A minibinder against a Streptomyces acyl-CoA thioesterase

The target was an acyl-CoA thioesterase from Streptomyces sp. NBC_00322, with the sequence: MNHLPSTDVGVLVPVDVHFDDLDPMGMLHNSRYQVWVERAWVEFGRGQGLGGASGFEGDAFQVVKAFAITYDVPVMGLGQCAVHLWMERLGSASATAGYRVCSDEGRTTHAHGTRTVVRLDSTTLRPTPWSDRAREVSRTIERPKSSDQPQVGTGPAS

The starting binder was an 82-residue miniprotein with the sequence: MSTTINIYAQDMDEAEAFDVAEDALDAYAAARGLTAEVVSISSEEEDDEEGTVTVYVFDVVLSDEDGEVVAPLVVNMDVRHN

The site lay on a β-sheet of the target, comprising the strand from Val64 to Thr70, neighbouring strands and nearby loops. All structures and binding outcomes described here were predicted from modelled complexes, and none was measured.

The binder's first strand paired with the target's sheet, its Asn6, Tyr8, Gln10 and Asp11 making backbone hydrogen bonds to the target's Ile69, Phe67 and Lys65. Binder residues Ile7, Tyr8, Ala9 and Met12 rested against the target's Ala68, Phe67, Ala66 and Lys65, respectively. Each mutant was made from, and compared with, the best design up to that point, called the parent sequence. All edits were to the binder.

Glu46 to Tyr was predicted to have no appreciable effect on binding. Neither the acid nor the aromatic ring at this position in the second strand made lasting contact with the target, and the edit was not kept.

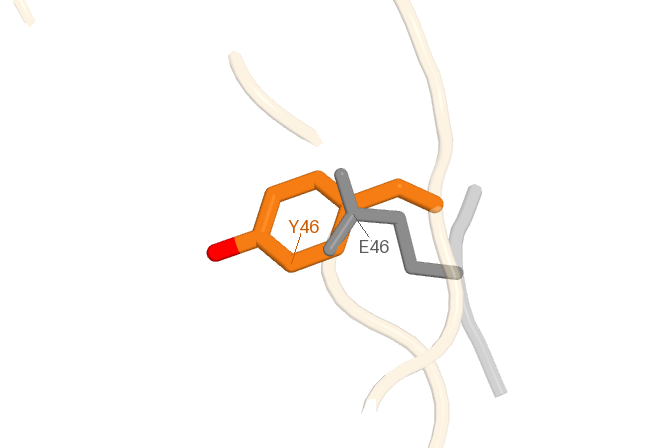
Glu46 to Tyr, with the old side chain in gray and the new in orange; target residues, blue in other close-ups, are too distant to appear. The close-ups each come from a single predicted structure, whose polar contacts are dashed; the text counts only contacts that most of the models share.

When Asp78 was changed to Glu, the modelled association persisted essentially unchanged. The edit lengthened an acidic side chain in the fourth strand, but neither form engaged the target. The parent sequence stood.

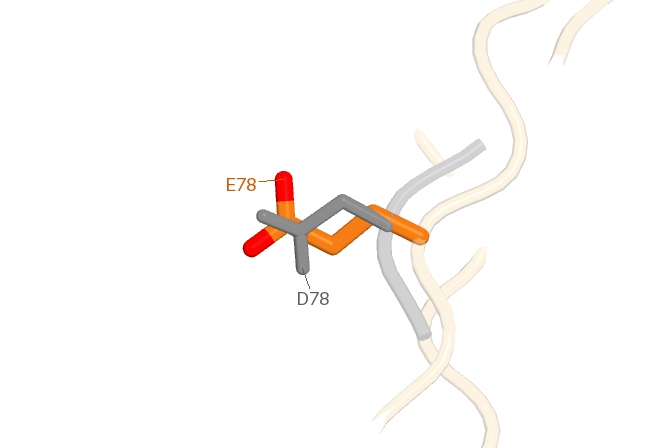
Asp78 to Glu, with no target residue near enough to be drawn.

In silico, Asp11 to Gln with Gly33 to Trp lowered affinity sharply. Both positions lay in loops: Asp11 had bonded to the target's Lys65 through its backbone, while Gly33 had no regular partner. The mutant could not be placed reliably on the target and was dropped. Replacing a flexible glycine with a bulky ring may have strained its loop, but the two edits were not tested separately.

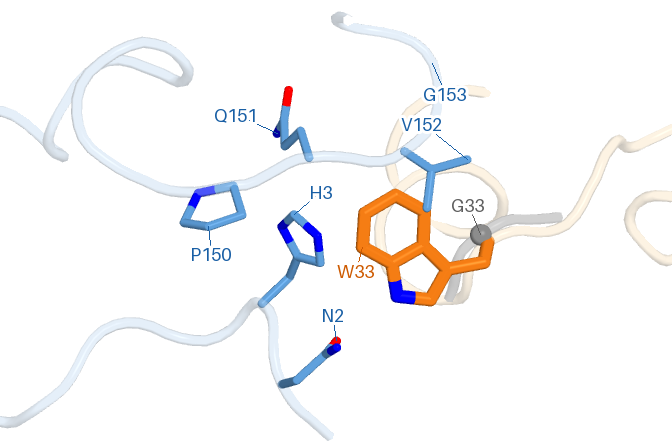
Gly33 to Trp, overlaid on the parent's pose, near target residues Asn2, His3 and Pro150 to Gly153.

On the next prediction, Gln10 to Met made binding weaker. Besides its backbone bonds to the target's Lys65, Gln10 had used its side-chain amide to bond to the backbone of Val64. Methionine is similar in size but cannot donate such a bond, which may explain the loss. The mutant's position on the target was uncertain, and Gln10 stayed.

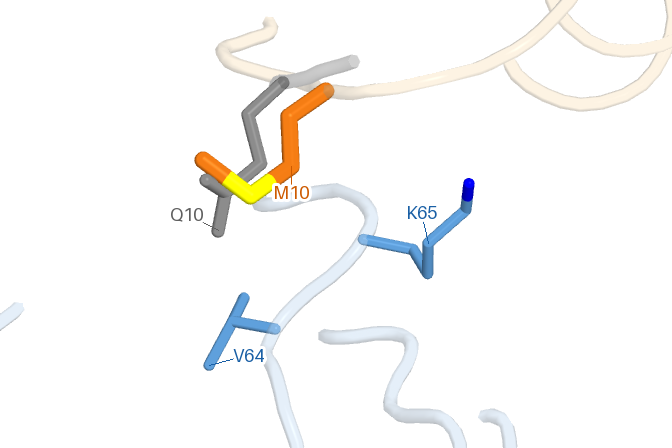
Gln10 to Met beside target residues Val64 and Lys65.

The mutant combining Ile7 to Val and Tyr8 to Asp was classed as strongly affinity-reducing in the model. Ile7 had covered the target's Ala68, and Tyr8 had lain against Phe67. Valine offers less nonpolar surface, and aspartate is both charged and poorly suited to β-strands, so either edit could have undermined the pairing. No dependable binding mode emerged, and neither was retained.

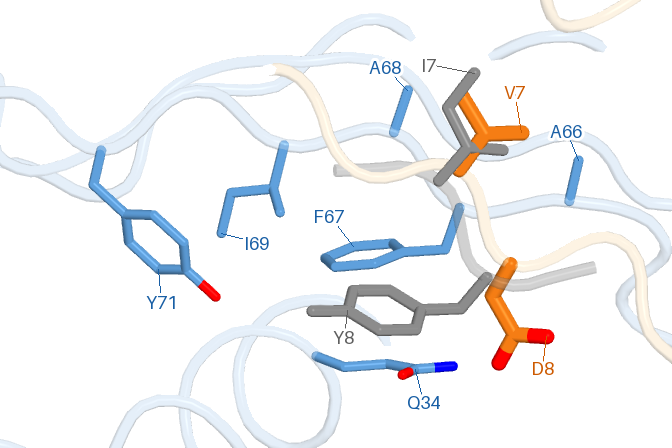
Ile7 to Val and Tyr8 to Asp, overlaid on the parent's pose, with target residues including Ala66, Phe67, Ala68 and Ile69.

Per the model, Arg32 to Ile probably did not alter affinity. Arg32, at the end of the binder's first helix, had touched the target's Met1. Isoleucine only grazed His3, while the binder's Tyr28 came against the target's His112. These small exchanges apparently balanced, and the parent sequence kept its arginine.

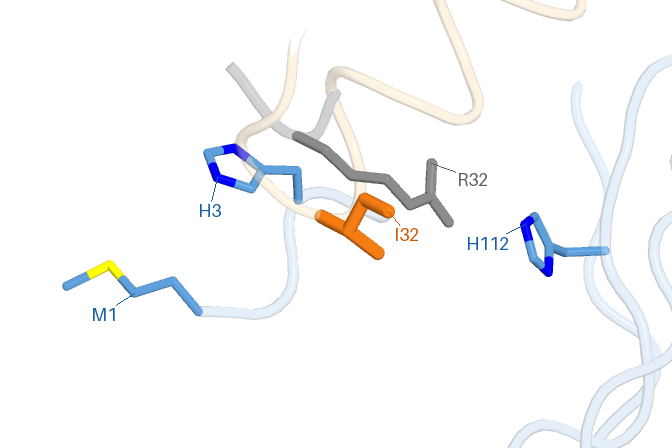
Arg32 to Ile with target residues Met1, His3 and His112.

Tyr8 to Leu together with Gln10 to Arg weakened predicted binding. The pair removed both the ring that had met the target's Phe67 and the amide that had bonded to Val64. The modelled complex was too uncertain to reveal replacement contacts, and the mutant was set aside.

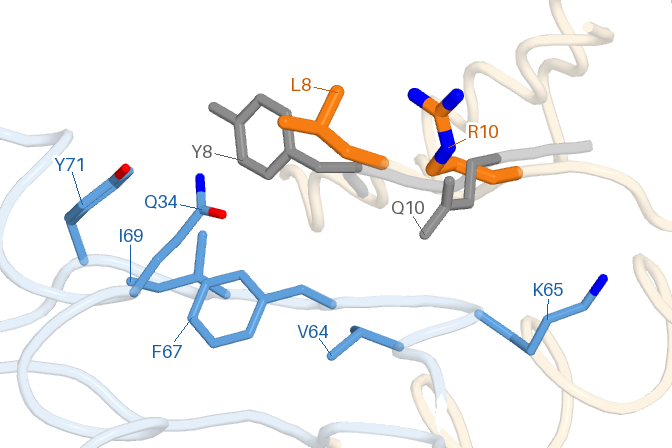
Tyr8 to Leu and Gln10 to Arg, with target residues including Val64, Lys65 and Phe67.

When Gln10 to Arg was applied alone, computed binding again weakened, with no well-defined placement on the target. Arginine can donate hydrogen bonds, but it is longer than glutamine and would bring a positive charge near the target's Lys65. With the methionine result, this suggested a preference for a neutral donor of the right reach, and Gln10 remained. Since this edit was costly by itself, the preceding mutant said little about leucine at position 8.

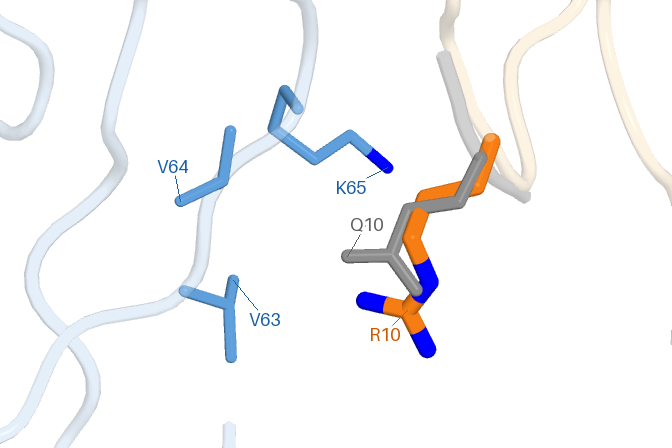
Gln10 to Arg beside target residues Val63, Val64 and Lys65.

In silico, Ala27 to Leu raised affinity greatly. Alanine, in the first helix, had made no sustained contact, whereas leucine reached the target's Leu4, Trp86 and Gly113. Other helix residues engaged as well: Val20 met the target's Ala66, Tyr28 met Thr70, and Ala31 met Leu4. The larger side chain seemed to anchor the helix on a nonpolar patch, adding a second binding surface beside the paired strand. This mutant became the parent sequence.

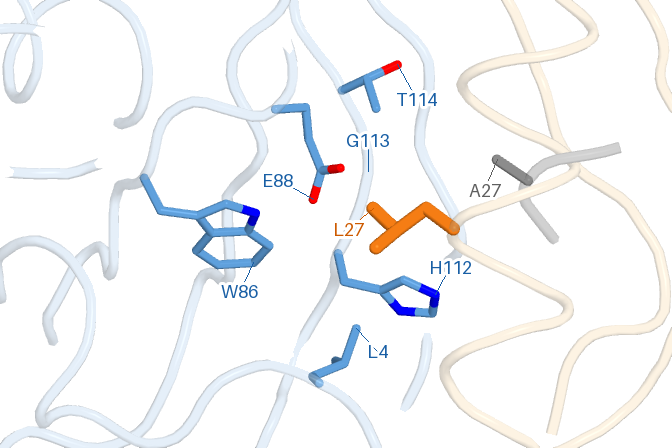
Ala27 to Leu among target residues including Leu4, Trp86, Gly113 and Thr114.

Ala31 to Gln, by the same kind of prediction, made binding much weaker. Like alanine, glutamine touched the target's Leu4, and it added contact and a hydrogen bond with His112. The contacts alone therefore did not explain the result. Possibly the new bond failed to repay the cost of stripping water from an amide beside a nonpolar residue. The edit was discarded.

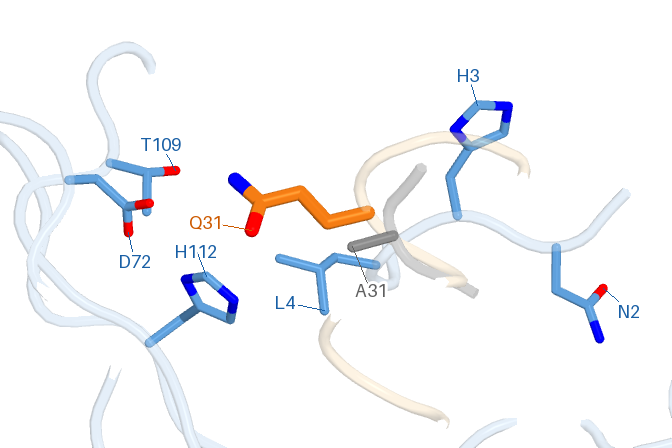
Ala31 to Gln with target residues including His3, Leu4 and His112.

The Val20 to Ala mutant was computed to fall in the strongly affinity-reducing class. Alanine no longer reached the target's Ala66, and farther along the helix Leu27 lost its contact with Trp86. Valine's branched side chain probably filled the space over the small Ala66 and helped seat the whole helix. It was preserved.

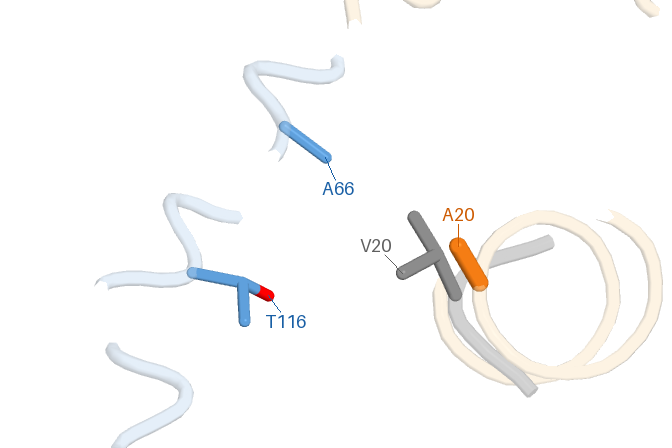
Val20 to Ala with target residues Ala66 and Thr116.

According to the model, Tyr28 to His probably boosted affinity. Tyrosine had leaned on the target's Thr70, while histidine only brushed Thr70 and His112. However, the binder's Ala30 gained a backbone hydrogen bond with the target's His3. The smaller ring may have let the helix settle more favourably, although its own contacts did not account for the gain. The edit was carried into the parent sequence.

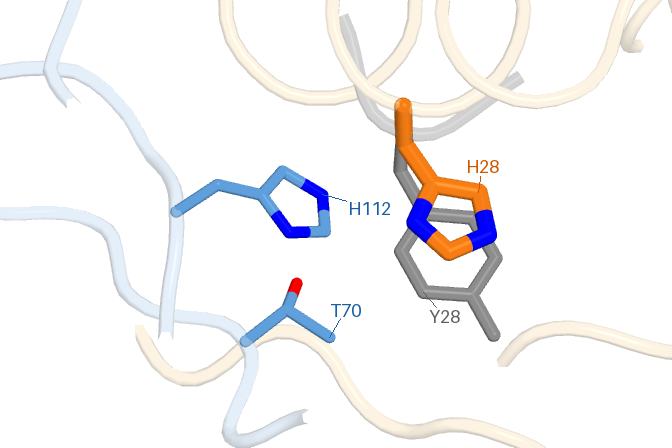
Tyr28 to His with target residues Thr70 and His112.

Gln10 to Met with Leu27 to Pro greatly weakened predicted binding. Methionine kept the backbone bonds to the target's Lys65 but lacked the bond to Val64. Proline lost all of leucine's contacts, by then with Leu4, Trp86, Gly113 and Thr114, and the binder's Ala30 and Ala31 let go of the target's His3 and Leu4. Methionine had already been unfavourable alone, and proline, which lacks the backbone NH needed within a helix, likely compounded the loss. Neither edit was kept.

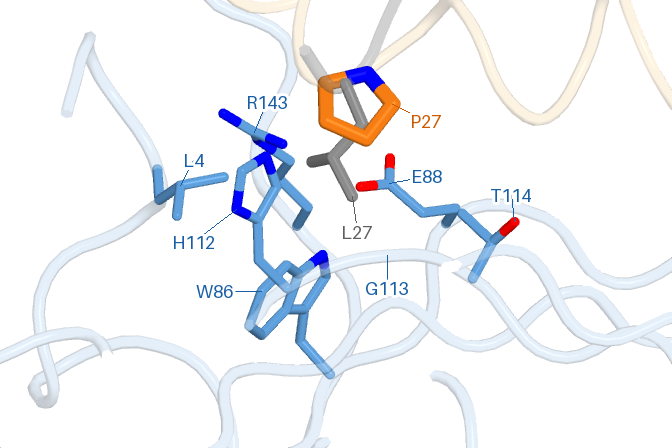
Leu27 to Pro among target residues including Leu4, Trp86, Gly113 and Thr114.

With Thr52 changed to Ser, binding was expected to remain about the same. The edit removed a methyl group from a third-strand position that had no persistent target contact before or after. The parent sequence was unchanged.

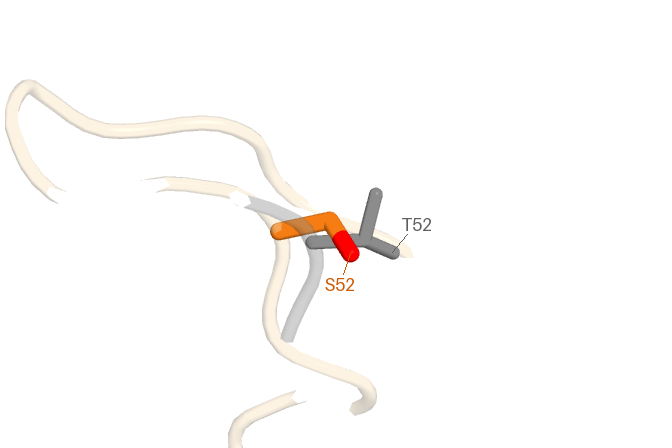
Thr52 to Ser, with no target residue within drawing range.

In silico, Asn6 to Thr with Ala31 to Leu raised affinity. Threonine, which suits β-strands, kept the backbone bond to the target's Ile69. Leucine extended alanine's contact with Leu4 to Pro5 and His112, and the binder's His28 now hydrogen-bonded to His112. In exchange, Leu27 left Leu4 and Gly113, and Ala30 lost its bond to His3. The contrast with glutamine suggested that position 31 favoured nonpolar bulk, but the gain could not be assigned to either edit alone. Both entered the parent sequence.

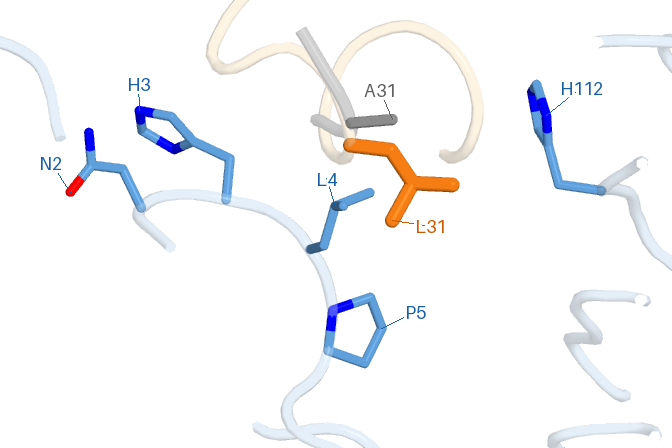
Ala31 to Leu with target residues including Leu4, Pro5 and His112.

On the prediction for Leu31 to Asp with Glu65 to Val, binding would be much weaker. The binder's loop position 65 touched the target in neither form. Aspartate met the target's His3 and Leu4 and bonded to the Leu4 backbone, but gave up Pro5 and His112. A salt bridge that the binder's Arg32 had by then formed with the target's Asp72 also disappeared. As with glutamine, a polar group at position 31 seemed a poor fit despite its hydrogen bond, though an indirect effect of Val65 could not be excluded. The mutant was dropped.

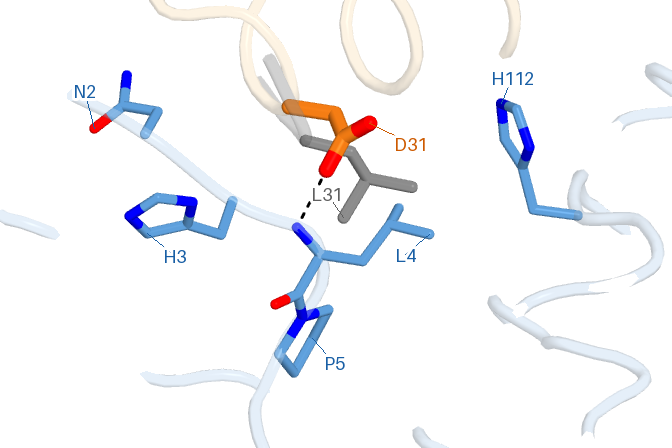
Leu31 to Asp with target residues including His3, Leu4, Pro5 and His112.

The mutant carrying Leu27 to Phe and Arg32 to Asn received a predicted classification of strongly affinity-reducing. Phenylalanine kept leucine's contacts with the target's Trp86, Glu88 and Thr114 and added Gly113. Asparagine barely reached His3, forfeiting arginine's salt bridge to Asp72 and hydrogen bond to His112. That loss was a plausible cause, since Arg32 had lacked these partners when it was earlier replaced without penalty, but the rigid phenyl ring may also have fitted poorly. The parent sequence was retained.

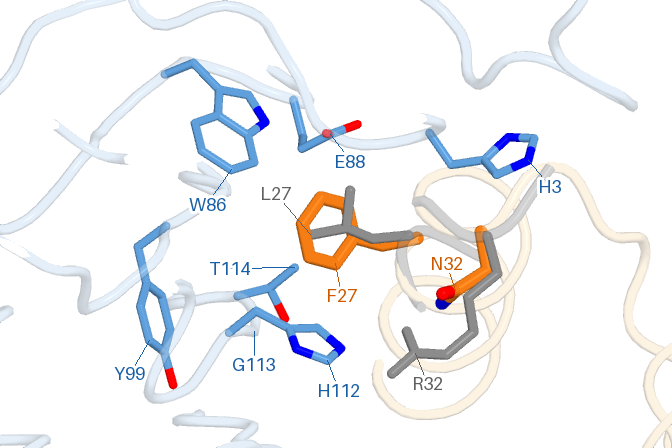
Leu27 to Phe and Arg32 to Asn, with target residues including His3, Trp86, Glu88, His112 and Thr114.

The best design overall carried Asn6 to Thr, Ala27 to Leu, Tyr28 to His and Ala31 to Leu. It was predicted to bind far better than the starting binder, with a confidently modelled interface, and its sequence was: MSTTITIYAQDMDEAEAFDVAEDALDLHAALRGLTAEVVSISSEEEDDEEGTVTVYVFDVVLSDEDGEVVAPLVVNMDVRHN

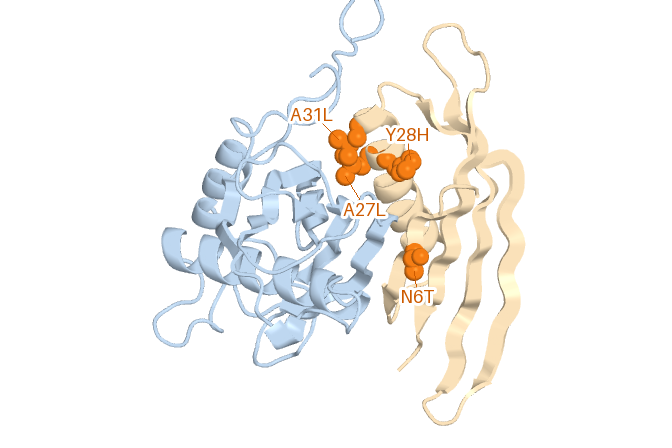
The final complex, with the target in pale blue, the binder in pale orange and side chains that differ from the start as orange spheres.

The predictions favoured a binder that held this target with both a strand and a helix. Binder residues 6 to 11 paired with the target's backbone from Lys65 to Ile69, with Ile7 and Ala9 covering the target's alanines and Gln10 supplying a neutral amide to Val64. On the helix, the preferred anchors were aliphatic: Val20 over the target's Ala66, Leu27 against Trp86 and Thr114, and Leu31 against Leu4, Pro5 and His112. Polar residues complemented them, with the binder's His28 and Arg32 bonding to His112, Arg32 pairing with Asp72, and Asp23, which was never varied, pairing with Arg89.

The predictions argued against replacing Gln10, shrinking Val20 or putting a polar side chain at position 31, even one that gained a hydrogen bond. Less directly, because the edits came in pairs, they also disfavoured aspartate in the pairing strand at position 8, proline at position 27 and removal of Arg32 once it had found its partners. The edits at positions 46, 52 and 78, away from the interface, made no appreciable difference to predicted binding.